The target is a DUF6948 domain-containing protein from Xanthomonadales, possibly a single domain of it.

Target sequence: MTAKKTASRPVIVCTEHRGVFFGYADDTSGNTIKLERARMAIRFGTTRGLVELAETGPTSSSKVSARADVDIRKVTAVFEVTPAAVEKWENA

Starting nanobody, numbered sequentially along the chain: QVQLQESGGGLVQAGGSLRLSCAASGNISSIDYMGWYRQAPGKEREFVAAIYSNGRIFYADSVKGRFTISRDNAKNTVYLQMNSLKPEDTAVYYCASDWRSYWGQGTQVTVSS

The predicted pose of the binder on its target:
Amino acid sequence: MTAKKTASRPVIVCTEHRGVFFGYADDTSGNTIKLERARMAIRFGTTRGLVELAETGPTSSSKVSARADVDIRKVTAVFEVTPAAVEKWENA
Amino acid sequence: QVQLQESGGGLVQAGGSLRLSCAASGNISSIDYMGWYRQAPGKEREFVAAIYSNGRIFYADSVKGRFTISRDNAKNTVYLQMNSLKPEDTAVYYCASDWRSYWGQGTQVTVSS
């Protein structure tokens, strides 16, 4: 018997040490989240802070890391990311 | 594996309408998201519209009020009804699922002035 798998979805994950990561996760219910193809926000480049990164995505003033798979520990918040914002994160 | 097949593209005059279809097959029980993207020559691919498994719908600002996304769960098919088409809507339209993990081959939409 095979349990039904939840599809990976885009999220922003915040950590105790002020990390802000965009990536894809299939389970966000715990303090540890596996993110695929994650990118860290090095500089937000926004006028409305973190929420703008989730709603409309990084701007020309933002700086984001290269992609990596990461196990995020000490999660403090998880944000849903809009489809429009996802495109900005992927093209940044 | 999920396979996506777009159809319904073509040539239409400005002000006209087209309906695109995206049929999904394979391991479709886990799909959370299906969406439409488009890419004009020499431009970045951009988001157009999406529908989530829970029924939430999002549109790009450039198509709100003109395009309508819908889903037929019995056919595992998502539709994009495109009304009041403009020349700037000319692009290859791609269907995608699972947040860009699976893509169709694309269908050309050309809107003549």
């Amino acid at each position: 018997m095979t349990a039904k798998k939840t599809a990976s979805r885009p999220v922003i994950v915040c950590t105790e040490h002020r990390g802000v990561f965009f990536g894809y996760a299939d389970d966000t219910s715990g303090n540890t989240i596996k993110l695929e193809r994650a990118r860290m926000a090095i500089r937000f480049g926004t006028t409305r802070g973190l929420v703008e990164l989730a709603e409309t995505g990084p701007t020309s003033s933002s700086k984001v890391s290269a992609r990596a798979d990461v196990d995020i520990r000490k999660v403090t918040a998880v944000f849903e990311v809009t489809p429009a914002a996802v495109e900005k994160w992927e093209n940044a | 594996q999920v396979q996506l097949q777009e159809s319904g593209g073509g040539l239409v005059q400005a002000g006209g309408s087209l309906r695109l279809s995206c049929a999904a097959s394979g391991n479709i029980s886990s799909i959370d998201y299906m969406g439409w993207y488009r890419q004009a020559p020499g431009k970045e691919r951009e988001f157009v519209a999406a529908i989530y498994s829970n029924g939430r719908i999002f549109y790009a600002d450039s198509v709100k009020g003109r395009f309508t996304i819908s889903r037929d769960n019995a056919k595992n098919t998502v539709y994009l009804q495109m009304n009041s088409l403009k020349p700037e809507d000319t692009a290859v339209y791609y269907c995608a699922s699972d947040w860009r993990s699976y893509w169709g081959q694309g269908t050309q939409v050309t809107v003549s002035s």

All structures and effects described here come from computation, and no binding has been measured.

The first design changes the nanobody's Phe58 to Asp in CDR2 and Arg100 to Asn in CDR3. With the starting sequence as the reference, this lowers predicted affinity. Phe58 lies against target Thr82 and Pro83, while Arg100 forms a salt bridge with target Glu87 and touches Glu90. With both replaced, no reliable binding mode emerges, and either loss could be responsible.

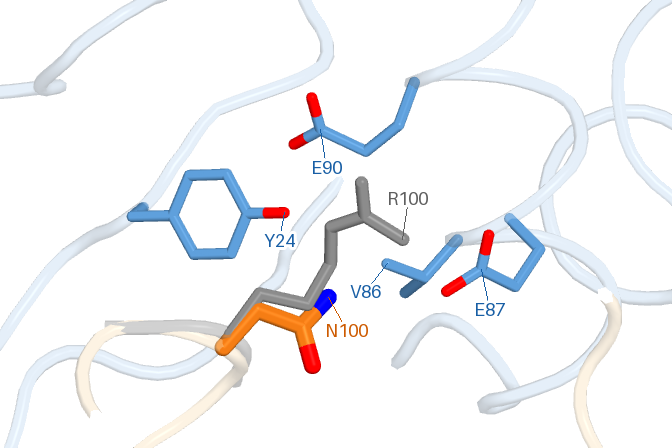
Arg100 to Asn near target Tyr24, Val86, Glu87 and Glu90, with the old side chain gray, the new one orange and the target blue. Throughout, dashed lines are the polar contacts of just the one model drawn; a bond that most other predictions lack is treated as absent in the text.

With Ser29 to Glu in CDR1, plus Tyr52 to Trp and Phe58 to Leu in CDR2, predicted affinity falls. Ser29 has no stable contact, but both original rings rest on target Pro83. The model cannot place the variant with confidence, perhaps because a larger ring and a branched side chain fit the proline less well.

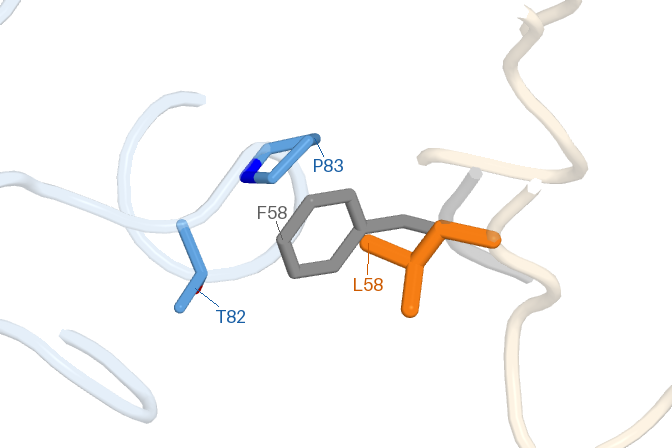
Phe58 to Leu beside target Thr82 and Pro83.

The binder with Ser29 to Asn and, in CDR2, Arg56 to Leu should bind less avidly than the reference. Arg56 pairs with target Glu80, a salt bridge that leucine cannot make. That loss is the likelier reason the complex becomes uncertain, although the changes are not separated.

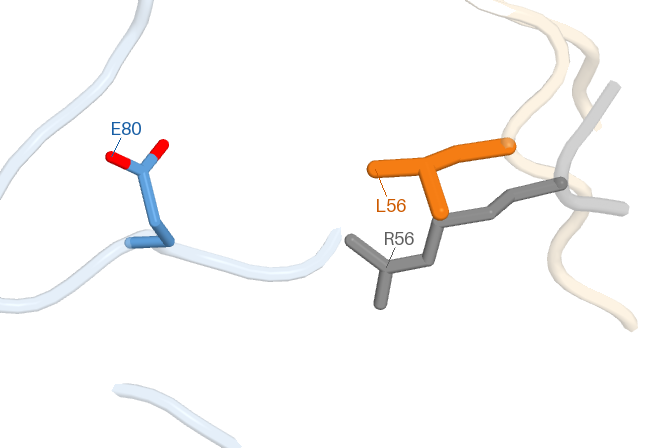
Arg56 to Leu beside target Glu80.

Asp32 to Leu, alone in CDR1, gives a looser predicted binder. The aspartate only grazes target Ala7 and Arg9, yet the variant has no dependable placement. Its negative charge may complement Arg9, but such faint contacts explain little.

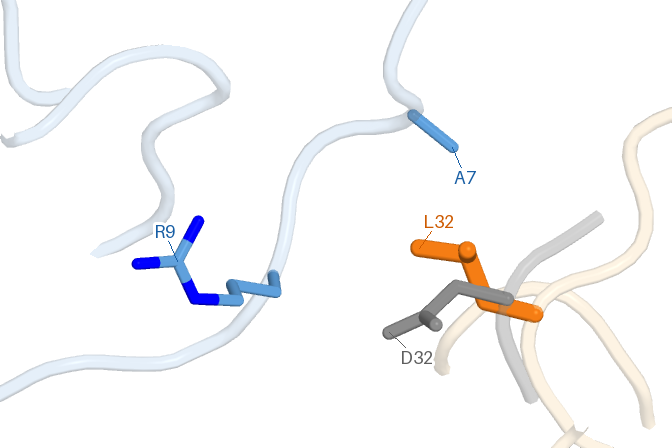
Asp32 to Leu near target Ala7 and Arg9.

Against the same reference, Asp32 to Tyr, Arg56 to Lys and the CDR3 change Asp98 to Ser lower predicted affinity. Both aspartates brush target Ala7. Lysine keeps the charge that faces target Glu80, but has less reach and fewer hydrogen-bond donors than arginine. The binding mode is unresolved, and no single cause stands out.

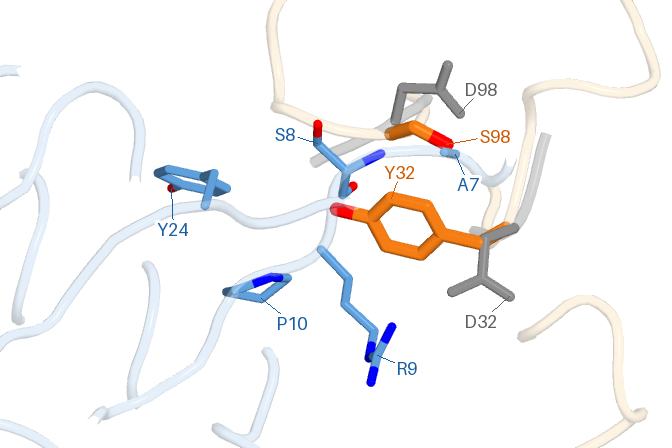
Asp32 to Tyr and Asp98 to Ser, overlaid on the reference pose near target Ala7, Arg9 and Tyr24.

With Ser29 to Asp, Asp32 to Gln and Asp98 to Val, modelled affinity falls. None of the original residues makes more than a glancing contact, yet the variant finds no convincing position on the target. An effect on loop shape is possible, but the contacts offer no answer.

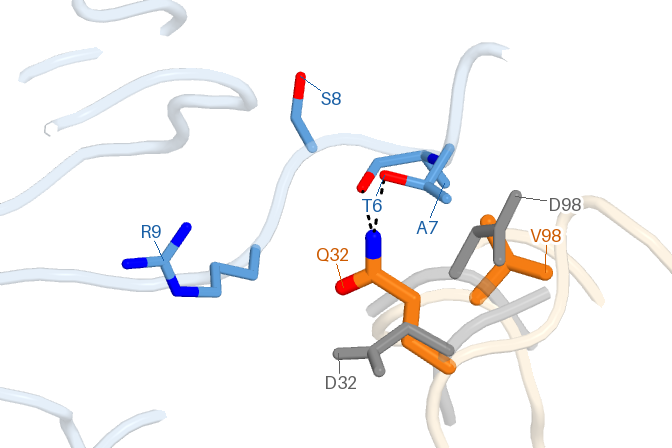
Asp32 to Gln and Asp98 to Val near target Thr6, Ala7, Ser8 and Arg9.

The binder with Tyr52 to Trp and, in CDR3, Trp99 to Asp and Arg100 to His is expected to bind less avidly. Trp99 normally spans target Arg9, Pro10, Tyr24, Pro83 and Val86, a largely nonpolar surface that a small, charged aspartate is unlikely to cover. The residues facing target Pro83 and Glu87 change too, and no credible complex forms in the model.

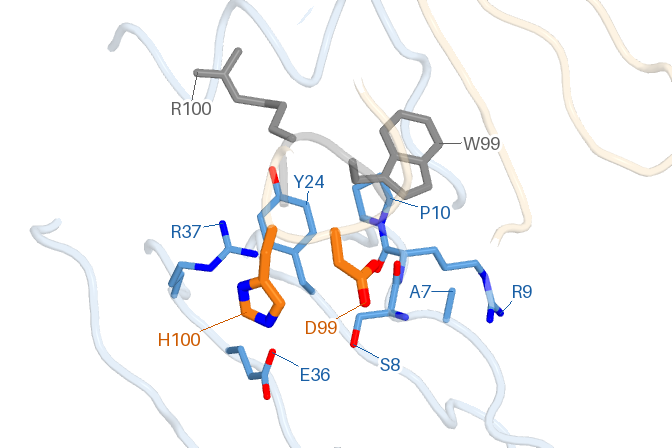
Trp99 to Asp and Arg100 to His, overlaid on the reference pose near target Arg9, Pro10, Tyr24 and Arg37.

Arg100 to Asp with Ser101 to Arg, both in CDR3, gives a tighter predicted binder. Asp100 forms a salt bridge with target Arg37, while Arg101, at a previously idle position, takes over the pairing with target Glu87. The loop now complements target charges of both signs, which plausibly explains the gain. This design becomes the reference.

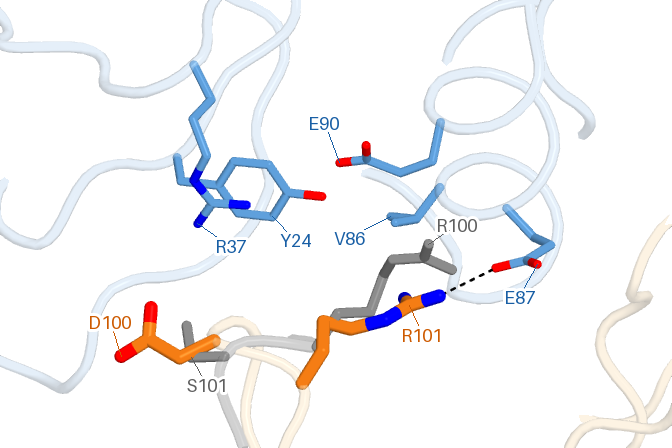
Arg100 to Asp and Ser101 to Arg near target Arg37, Glu87 and Glu90.

With this new baseline, Arg56 to Lys and Asp98 to Arg lower predicted affinity sharply. Asp98 has no lasting contact here, whereas Arg56 still pairs with target Glu80. The variant cannot be placed reliably. Lysine may be a poor substitute, or a bulky cation at position 98 may disturb CDR3.

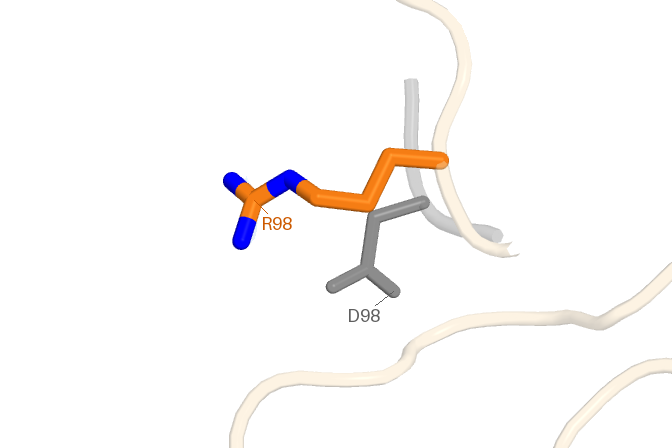
Asp98 to Arg, overlaid on the reference pose, with no target residue close enough to draw.

With Arg56 to His and Phe58 to Val, predicted affinity drops steeply. Histidine is short and mostly neutral, making it an unlikely partner for target Glu80, and valine offers no flat face to target Thr82 and Pro83. Weakening both CDR2 contacts probably accounts for the absence of a well-defined complex.

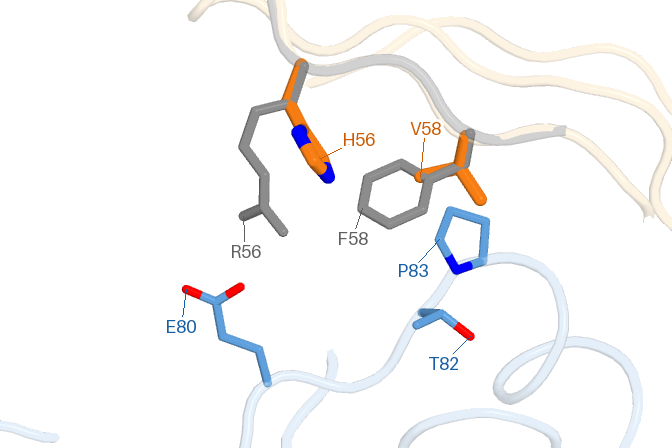
Arg56 to His and Phe58 to Val, overlaid on the reference pose beside target Glu80, Thr82 and Pro83.

The binder with Ile31 to Leu in CDR1, Phe58 to Tyr and Asp100 to Arg should bind far less avidly than the reference. Position 31 stays out of contact, and Tyr58 keeps target Pro83 but loses Thr82. Arg100 gives up the salt bridge to target Arg37 and reclaims Glu87 and Glu90. The binder's Arg101 and framework Arg45 both lose their bridges to Glu87, and Arg101 ends up near the like-charged Arg37. Too many arginines seem to compete for one glutamate, and a new contact between binder Asp32 and target Ala7 does not compensate.

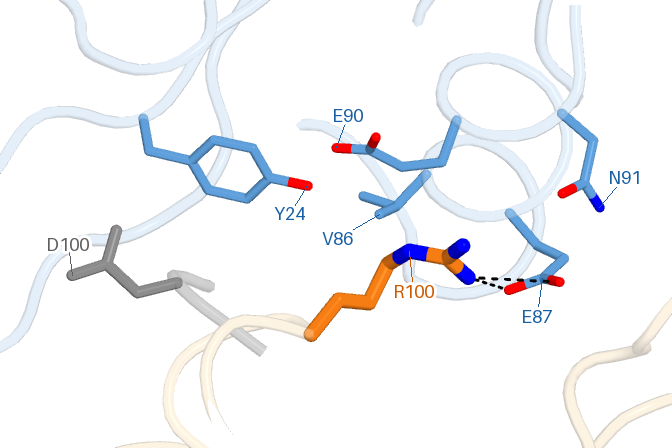
Asp100 to Arg near target Val86, Glu87 and Glu90, with the earlier binder overlaid on the new pose.

Tyr33 to Asn, a single change in CDR1, gives a much looser predicted binder. Tyr33 sits against target Pro83, and without it the binding mode becomes uncertain. Aromatic faces pack well on proline rings, and a small amide probably cannot supply that surface.

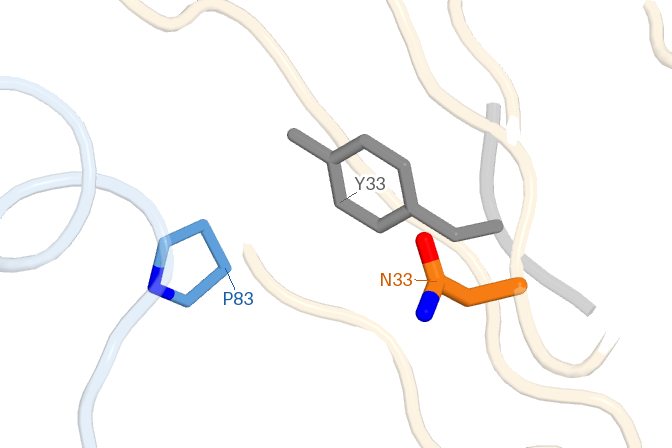
Tyr33 to Asn beside target Pro83.

Relative to the reference, Ser29 to Val, Ala50 to Gly in CDR2 and Arg101 to Asn raise predicted affinity. Position 29 remains off the interface, Gly50 loses the alanine's contact with target Pro83, and Asn101 trades the salt bridge to target Glu87 for a faint touch on Arg37. These contacts do not explain the gain, though they suggest that Arg101 is dispensable. All three changes carry forward into the new reference.

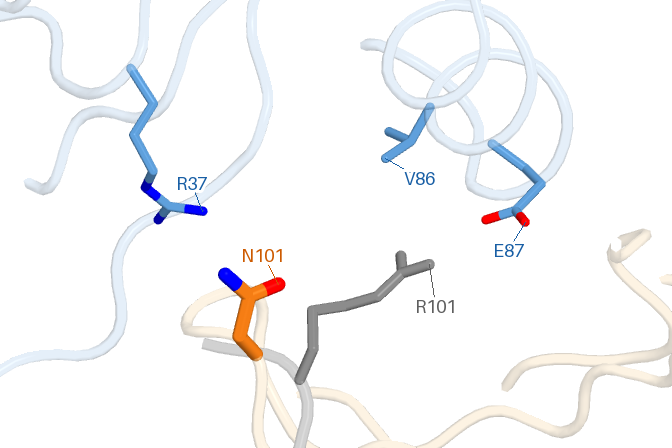
Arg101 to Asn near target Arg37, Val86 and Glu87.

With Val29 to Ser, Asn54 to Ser in CDR2 and Phe58 to Tyr, modelled affinity falls. Positions 29 and 54 hold no contact before or after, and Tyr58 covers target Thr82 and Pro83 as phenylalanine does. The contacts leave the decline unexplained.

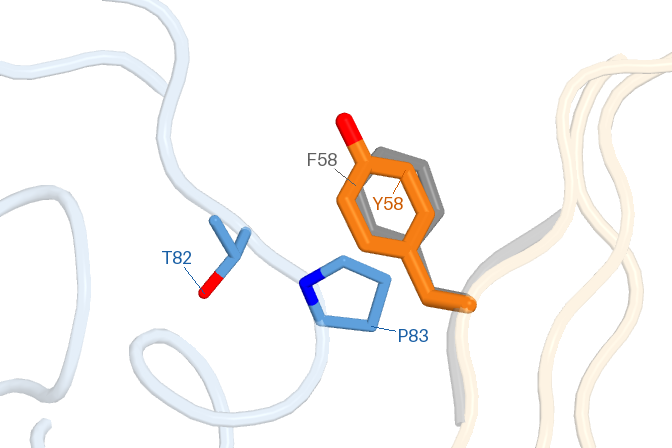
Phe58 to Tyr beside target Thr82 and Pro83.

The binder with Asp32 to Arg, Tyr33 to Phe and Asp100 to Gly should bind less avidly. Arg32 gains packing and a hydrogen bond to the backbone of target Ala7, but approaches the positive Arg9. Phe33 stays on target Pro83, while Gly100 loses the aspartate's now marginal contacts with target Lys4 and Arg37. The binder's unchanged Trp99 also loses target Tyr24, Pro83 and its backbone hydrogen bond to Arg37, which may outweigh the new contacts.

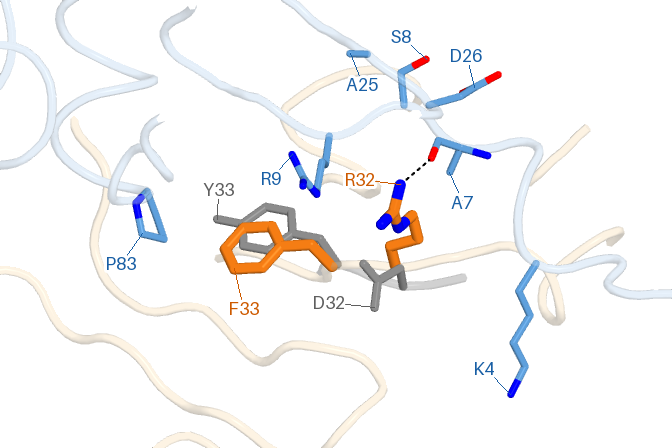
Asp32 to Arg and Tyr33 to Phe near target Ala7, Arg9 and Pro83.

Tyr33 to Lys, Asp98 to Ser and Asp100 to Asn together give a far looser predicted binder. The aspartates only skim target Ala7, Lys4 and Arg37, but Tyr33 is again taken from target Pro83. No trustworthy complex results, consistent with a need for that ring, although the two lost charges may contribute.

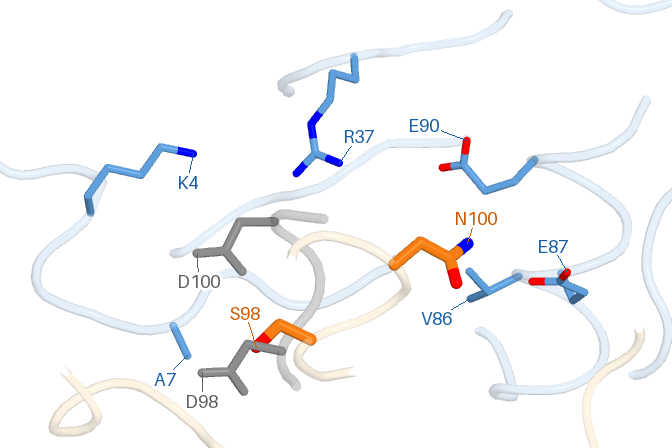
Asp98 to Ser and Asp100 to Asn, overlaid on the reference pose near target Lys4, Ala7 and Arg37.

With the reference as the baseline, Asp98 to Gly alone raises predicted affinity. Glycine gives up a slight contact with target Ala7 and makes none itself. The binder's Asp100, however, regains its salt bridge with target Arg37, despite coming near the like-charged Glu36. Glycine may let CDR3 settle in a way that side chains at this position hinder. The change is kept.

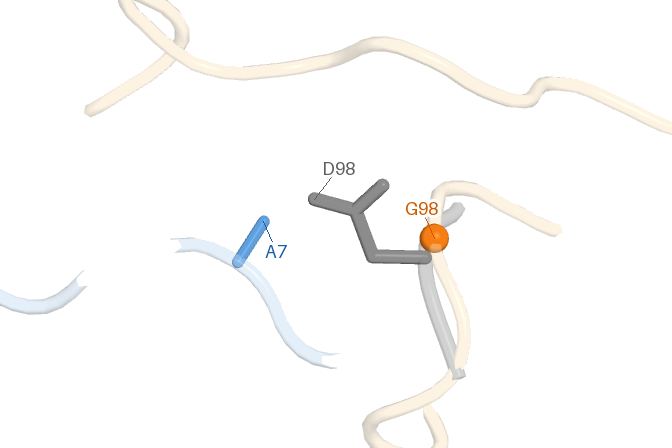
Asp98 to Gly near target Ala7.

This design is the best overall, with a confidently modelled interface and much stronger predicted binding than the start. It carries Ser29 to Val, Ala50 to Gly, Asp98 to Gly, Arg100 to Asp and Ser101 to Asn.

Final sequence: QVQLQESGGGLVQAGGSLRLSCAASGNIVSIDYMGWYRQAPGKEREFVAGIYSNGRIFYADSVKGRFTISRDNAKNTVYLQMNSLKPEDTAVYYCASGWDNYWGQGTQVTVSS

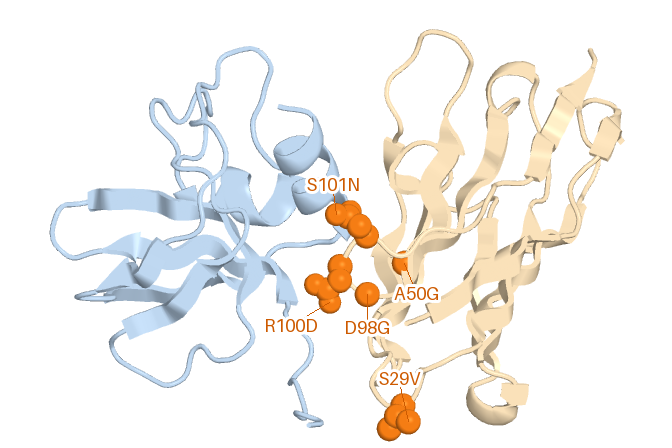
The final complex, with the target pale blue, the binder pale orange and side chains that differ from the start as orange spheres.

The predictions favor a binder that surrounds the target's helical Pro83 with aromatic rings: Tyr33, Phe47, Tyr52, Phe58 and Trp99. Tyr33 has the most direct support, and Trp99 extends the packing to target Pro10, Tyr24 and Val86 while hydrogen-bonding through the backbone to Arg37. Around this core, they favor arginine at binder position 56 for target Glu80, aspartate at 100 for target Arg37, and glycine at 98. The framework also contributes, with Arg45 pairing with target Glu87, Tyr37 and Phe47 packing against that glutamate, and Glu44 and Arg45 reaching target Asn91.

The predictions disfavor small or polar replacements for the aromatic rings, leucine at 32, and neighboring arginines at 100 and 101. Every design that replaces Arg56 or Phe58 is also predicted to bind less well, even with a conservative substitute, although those changes always come with others.